Designing a minibinder against a head decoration protein

The target was a head decoration protein, or possibly one domain of it.

Target sequence: MSSRQDFAPKLVGTTGQVTFEFLGELAVGETISTEVVTAAVYSGTDAAPSALIDGAAASSGTQVTQALTGGEEGVIYKLTCTITTSAGNTLVKTGFLAVIPDLP

The binding site consisted mainly of strands and neighbouring loops, and the binder was a miniprotein of 82 residues.

Starting sequence: SKRRYAIYVSKNGNELFLEFDGNILQLMGTDFDEKIIEQVLELLPDLLKDFSEEKLEKFFEKAVEMFRENGIEDVEYEEEEE

Folding the sequences together gives this model.
């Protein structure tokens, strides 16, 4: 992928939202048909990492957004976004995320 | 009043994004160099243990140095007040 993921949504009173950008991986006219974001523990302890995922993923244009909630401080999560496209392709993007305590 | 830190890198058409937005630290990118991703992840335990703004600044400074030491010329670092 060659495009930057420049936006992080601001969510009042919540832990945030992540965006996966597929523009560089989609052909002209190719659209997102299905999207799923999952979470797993990369490092640290969380017996239920799926609780980080707040509701269903959503797609808009070439982007998938996923609201997040909770998360254990000090845990590094691996997020995996899997899409299927209008051309029958399956594409996957990953990211890593840690929830940081409020700074004093 | 939290500071945002962001590093954007690109190499061979692949991009990597490392950001702290005041609440969430994320490392995002497709198919970027796996060794470089692992090096970033190796810096995280010290930051996450006894978290502080001083450690956060040092973490981002170390990450920029690490990217440049790995021969990445296209490194863009941003720091701004939220």

Each variant was compared with the template, the best design up to that point. All structures, gains and losses described here were computed rather than measured.

1. F20H, L25I and L41Q together gave a large predicted loss, and no reliable complex was modelled. In the template, binder strand residues Phe20 and Leu25 rested against target Ile100, while helix residue Leu41 met target Tyr42 and Phe96. Bringing polar groups to these nonpolar surfaces may have been costly.

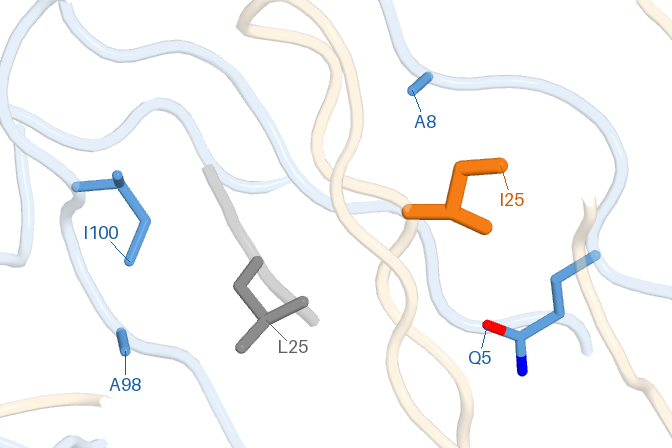
L25I overlaid on the template's pose near target Ala98 and Ile100, with the old side chain gray, the new one orange and target residues blue. In every panel, a dashed line is a polar contact in that particular model; the description keeps to bonds found in a majority of the models.

2. With F17L, E19Y and F51R, predicted binding was stronger, and this variant became the template. The binder shifted, and its second strand, previously unengaged at these positions, placed Leu17 and Tyr19 against target Leu11. Binder loop residue Arg51 kept phenylalanine's contacts with target Ile100 and Pro101, lost Leu103 and formed a salt bridge with Glu73. Arginine can offer both a nonpolar stem and a charged tip, although any of the replacements could have contributed.

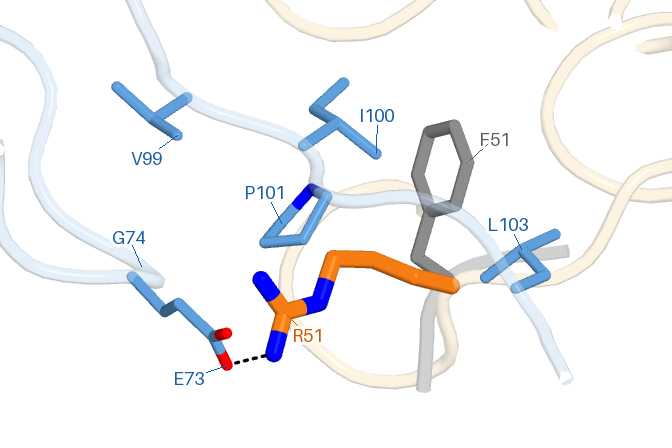
F51R with target Glu73, Ile100, Pro101 and Leu103.

3. G29P brought a predicted gain and was carried forward. Glycine in this binder loop had only grazed target Thr94, whereas proline lay against target Phe7. The adjacent binder Thr30 gained backbone hydrogen bonding and packing with Thr94. Proline restricts the backbone and may have held the loop in a shape suited to pairing.

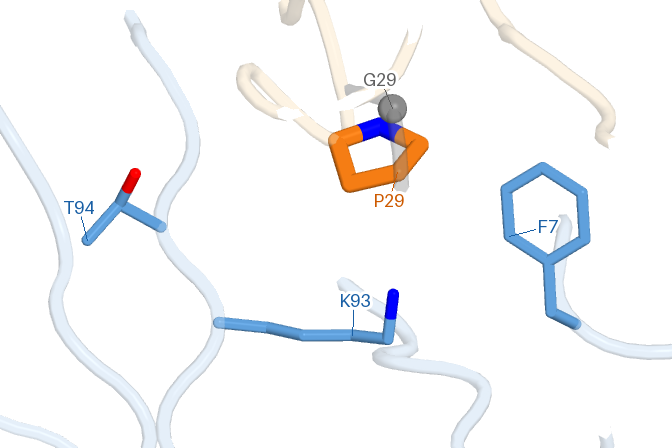
G29P with target Phe7, Lys93 and Thr94.

4. Y8F and L48F made predicted binding much weaker. Tyr8, on the binder's first strand, had hydrogen-bonded to the target backbone at Pro9 and Leu11; phenylalanine, lacking the hydroxyl, made no lasting contact. In the binder's first helix, Phe48 left target Ile76 for Ile100 and Pro101, and the binder moved. Lost hydrogen bonding or added bulk could have been responsible.

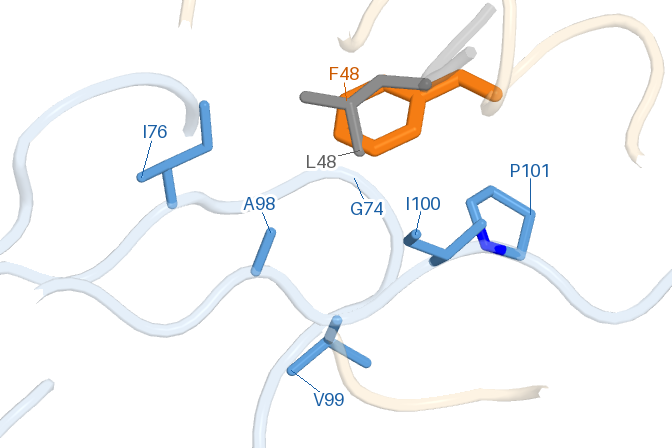
L48F with target Gly74, Ile76, Ile100 and Pro101.

5. A large predicted loss followed N12D, D21A and K55R, leaving no dependable pose. Of these binder residues, only Asp21, in a loop, had engaged the target steadily, touching Thr15 and hydrogen-bonding to the Gly16 backbone. Alanine's side chain cannot make that bond, making it the likeliest cause.

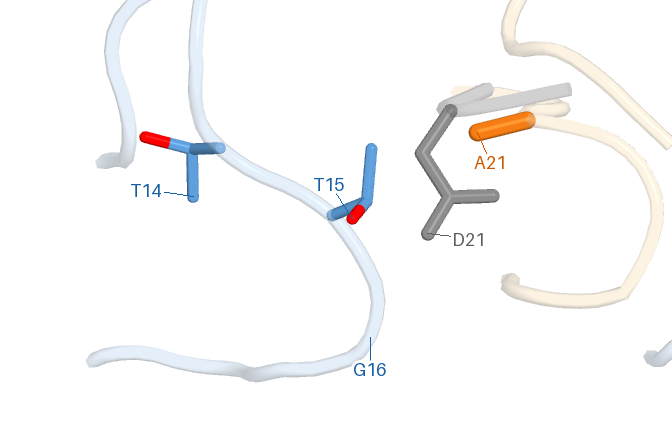
D21A overlaid on the template's pose near target Thr14, Thr15 and Gly16.

6. R4N and E15R, in the binder's first two strands, weakened predicted binding greatly. Binder Arg4 had hydrogen-bonded to the backbone of target Leu11, a contact the shorter asparagine did not keep. Reversing the charge at binder position 15 exchanged target Phe7 for Glu21 as the pose shifted. Both changes may have loosened the hold on the target's N-terminal segment.

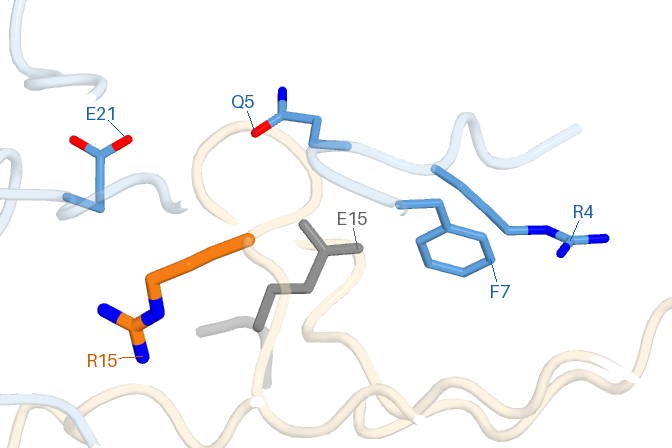
E15R with target Arg4, Phe7 and Glu21.

7. For L44M and E80K, the predicted loss was large. Methionine in the binder's first helix still met target Ile76, as leucine had. On its last strand, Lys80 gave up glutamate's contact with target Leu11 and only brushed Gln5. The binder shifted, but these contacts did not clearly explain so large a loss.

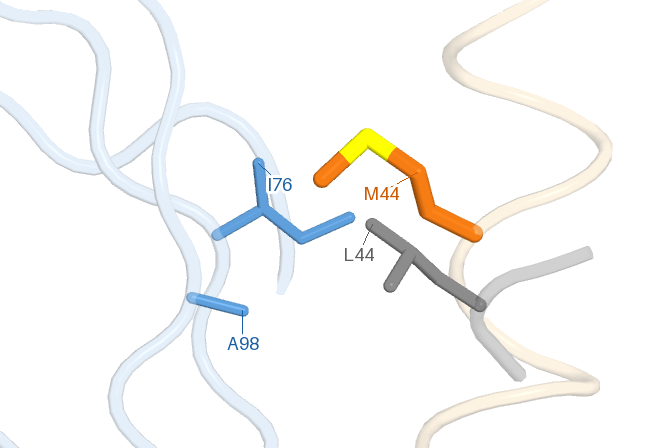
L44M with target Ile76 and Ala98.

8. Predicted binding was weaker with L25I and P29G. Binder Ile25 preserved leucine's backbone pairing with target Ala98 and its contact with Ile100. Restoring glycine to the loop removed the contact with target Phe7. Since proline alone had helped, its removal was the more plausible cause.

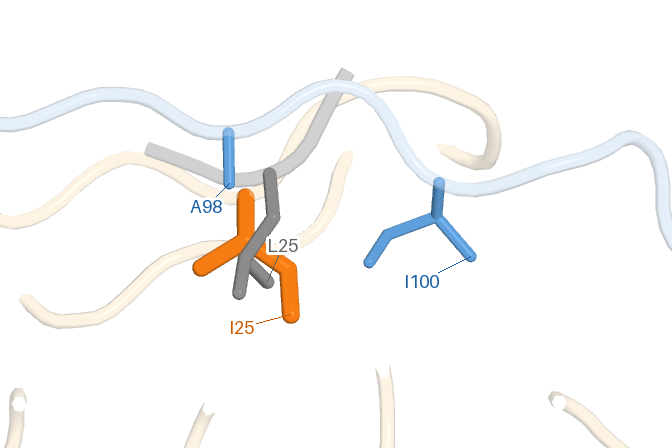
L25I with target Ala98 and Ile100.

9. E15M and Y19F, both on the binder's second strand, produced a large predicted loss without a credible pose. Binder Glu15 had touched target Phe7, and Tyr19 had lain against target Pro9 and Leu11 while hydrogen-bonding to the Thr14 backbone. The missing hydroxyl, the missing charge or both may have mattered.

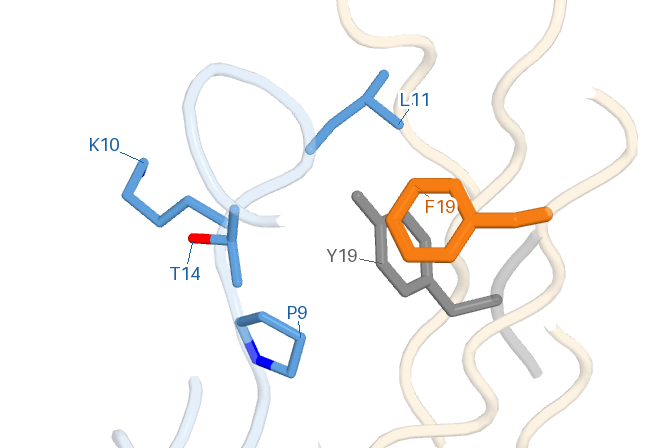
Y19F overlaid on the template's pose near target Pro9, Leu11 and Thr14.

10. D31G alone left predicted binding much weaker. Binder loop residue Asp31 had formed a salt bridge with target Lys93, despite lying near the like-charged target Glu25. Glycine made no steady contact, and neighbouring Thr30 lost its hydrogen bonds to target Thr94. The aspartate apparently helped anchor the loop, outweighing any repulsion.

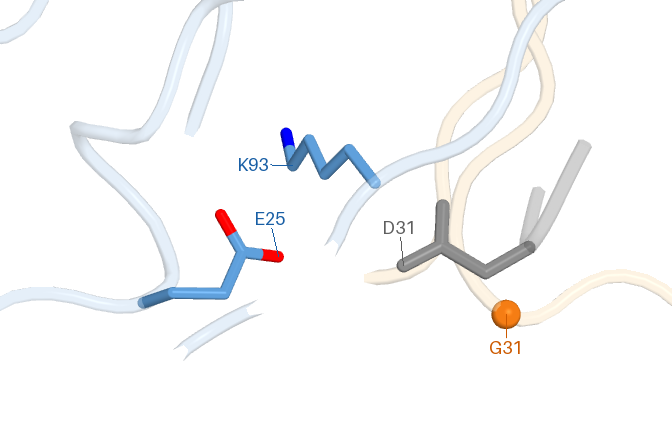
D31G with target Glu25 and Lys93.

11. The pair L47M and R51L caused a large predicted loss. Binder helix residue Leu47 had rested on target Ile100, which methionine scarcely reached. Binder Leu51 retained target Ile100 and Leu103 but lost Pro101, and the pose changed. Poorer coverage of the target's C-terminal loop may have contributed.

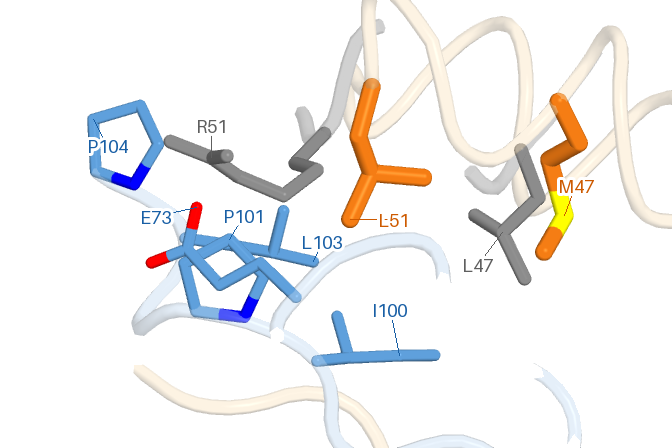
R51L and L47M with target Glu73, Ile100, Pro101 and Leu103.

12. With D31A and E53Q, predicted binding fell sharply. Binder Ala31 touched target Glu25 but could not form the salt bridge to Lys93, and the binder shifted. Glu53, in its second helix, had only skimmed target Leu103, and glutamine made no stable contact. Together with D31G, this suggested a need for the aspartate.

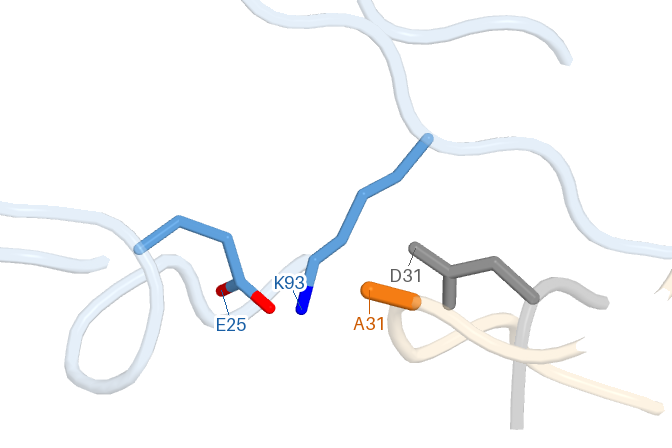
D31A with target Glu25 and Lys93.

13. P45K and K55R yielded a predicted gain, giving a new template. In the binder's first helix, Lys45 lightly touched target Tyr42, Ser43 and Ile76, where proline had made no steady contact. Position 55, in the second helix, remained unengaged. Elsewhere, binder Leu48 gained target Ala98 and binder Leu56 gained target Leu103. Removing proline may have let the helix settle better, although neither replacement was tested alone.

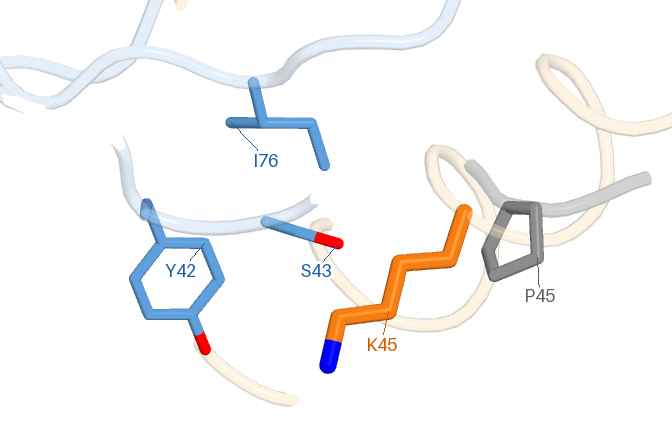
P45K with target Tyr42, Ser43 and Ile76.

14. I24M and L48N resulted in a large predicted loss. On the binder's third strand, Ile24 had met target Gly16, Leu68 and Leu97; methionine kept only Leu97. Binder Leu48 had covered target Gly74, Ile76, Ala98 and Ile100; polar asparagine kept only Gly74. The pose shifted and binder Asn23 lost backbone pairing with Ile100, suggesting that this packing supported the strand alignment.

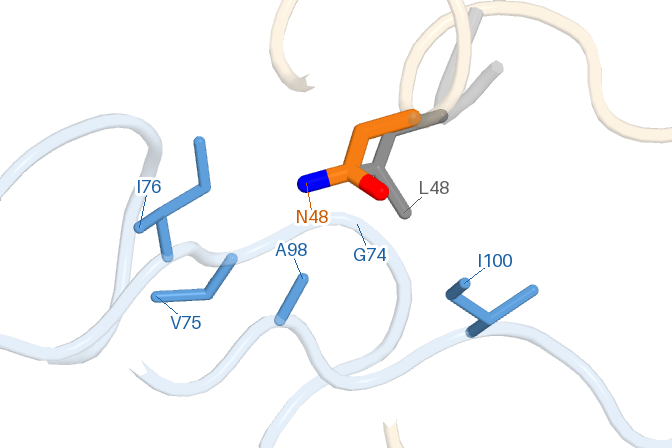
L48N with target Gly74, Ile76, Ala98 and Ile100.

15. E82D left predicted binding essentially unchanged, and the template was retained. Neither acid at the binder's C-terminus engaged the target steadily, so shortening the side chain probably mattered little.

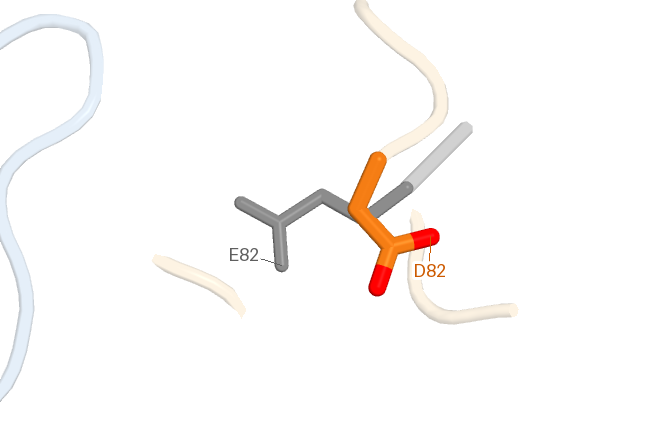
E82D, with no target residue close enough to be drawn.

16. A6I, I24E and E80D gave weaker predicted binding. Binder strand positions 6 and 80 made no steady target contact before or after. Binder Glu24 kept target Leu97 but lost Gly16 and Leu68, and its charge was probably ill suited to this nonpolar patch.

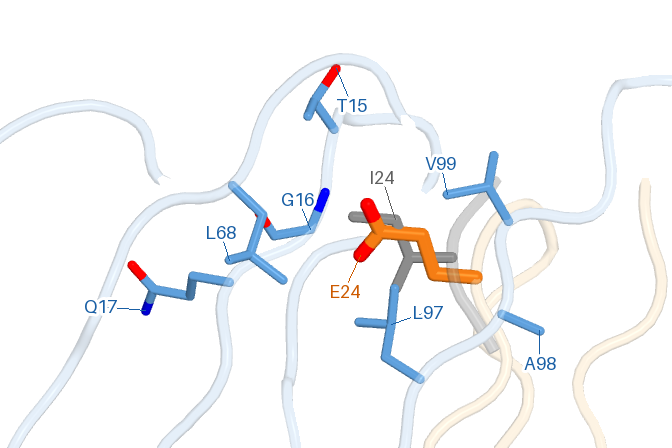
I24E with target Gly16, Leu68 and Leu97.

17. The predicted loss from E15L, L47F and V75A was large, with no trustworthy complex. Binder Glu15 had by now formed a salt bridge with target Lys10, which leucine could not reproduce. Binder Leu47 had only grazed target Ile100, and Val75, on the last strand, had no steady target contact, so effects on the binder's own fold were also possible.

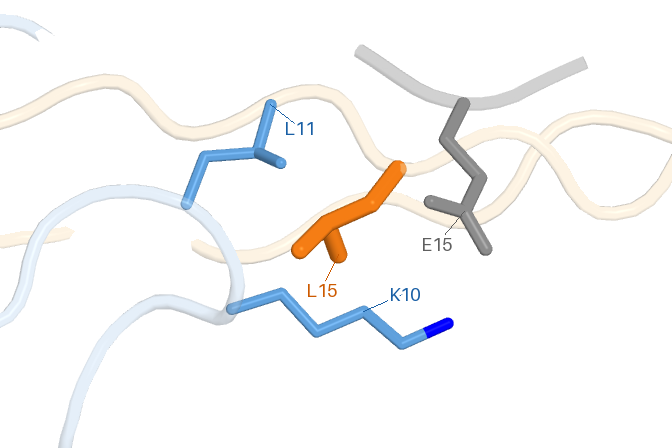
E15L overlaid on the template's pose near target Lys10 and Leu11.

18. Y19E, R51Y and E79R weakened predicted binding. Binder Tyr19 had lain against target Val12, whereas glutamate only approached Lys10. Binder Tyr51 covered target Ile100, Pro101 and Leu103 but forfeited the salt bridge to Glu73. Strand position 79 stayed unengaged, and the pose shifted. The extra packing at position 51 seemingly did not repay what was lost.

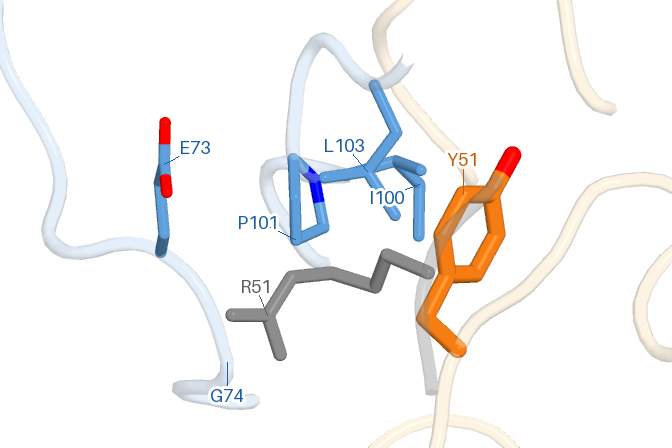
R51Y with target Glu73, Ile100, Pro101 and Leu103.

The best design was variant 13, which carried F17L, E19Y, G29P, P45K, F51R and K55R. Its interface was modelled with confidence, and its predicted binding was much stronger than that of the starting design.

Final sequence: SKRRYAIYVSKNGNELLLYFDGNILQLMPTDFDEKIIEQVLELLKDLLKDRSEERLEKFFEKAVEMFRENGIEDVEYEEEEE

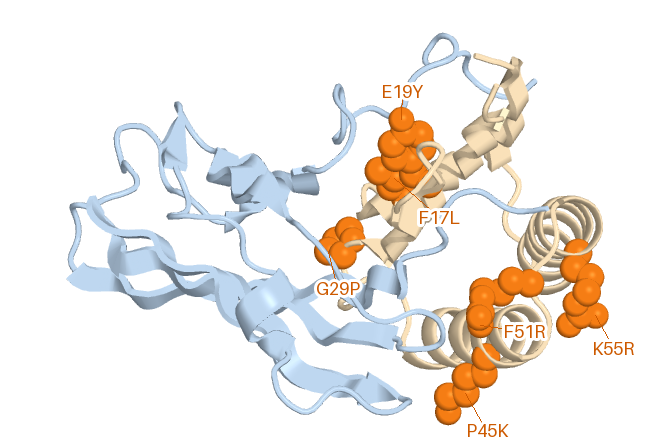
The final complex, with the target pale blue, the binder pale orange and side chains that differ from the start as orange spheres.

The predictions favored a binder whose third strand and flanking loops paired with the target backbone, matching binder Asn23, Leu25, Leu27 and Thr30 to target Ile100, Ala98, Phe96 and Thr94. Nonpolar side chains surrounded this pairing: binder Ile24 against target Leu68 and Leu97, Phe20 against Ile100, and helix residues Ile37, Leu41, Leu44 and Leu48 across the target surface formed by Tyr42, Ile76, Phe96 and Ala98.

At the edges, the models favored binder Asp31 opposite target Lys93, Glu15 opposite Lys10, Arg51 opposite Glu73, Asp21 beside the Gly16 backbone and tyrosines at binder positions 8 and 19. Proline was preferred in the loop at 29 and was apparently better left out of the helix at 45. The predictions argued against removing those edge charges and hydroxyls, putting polar groups at binder positions 24, 41 or 48, or enlarging Leu48. Among these preferences, only those for Pro29 and Asp31 rested on single replacements; the others were inferred from combined changes and modelled contacts.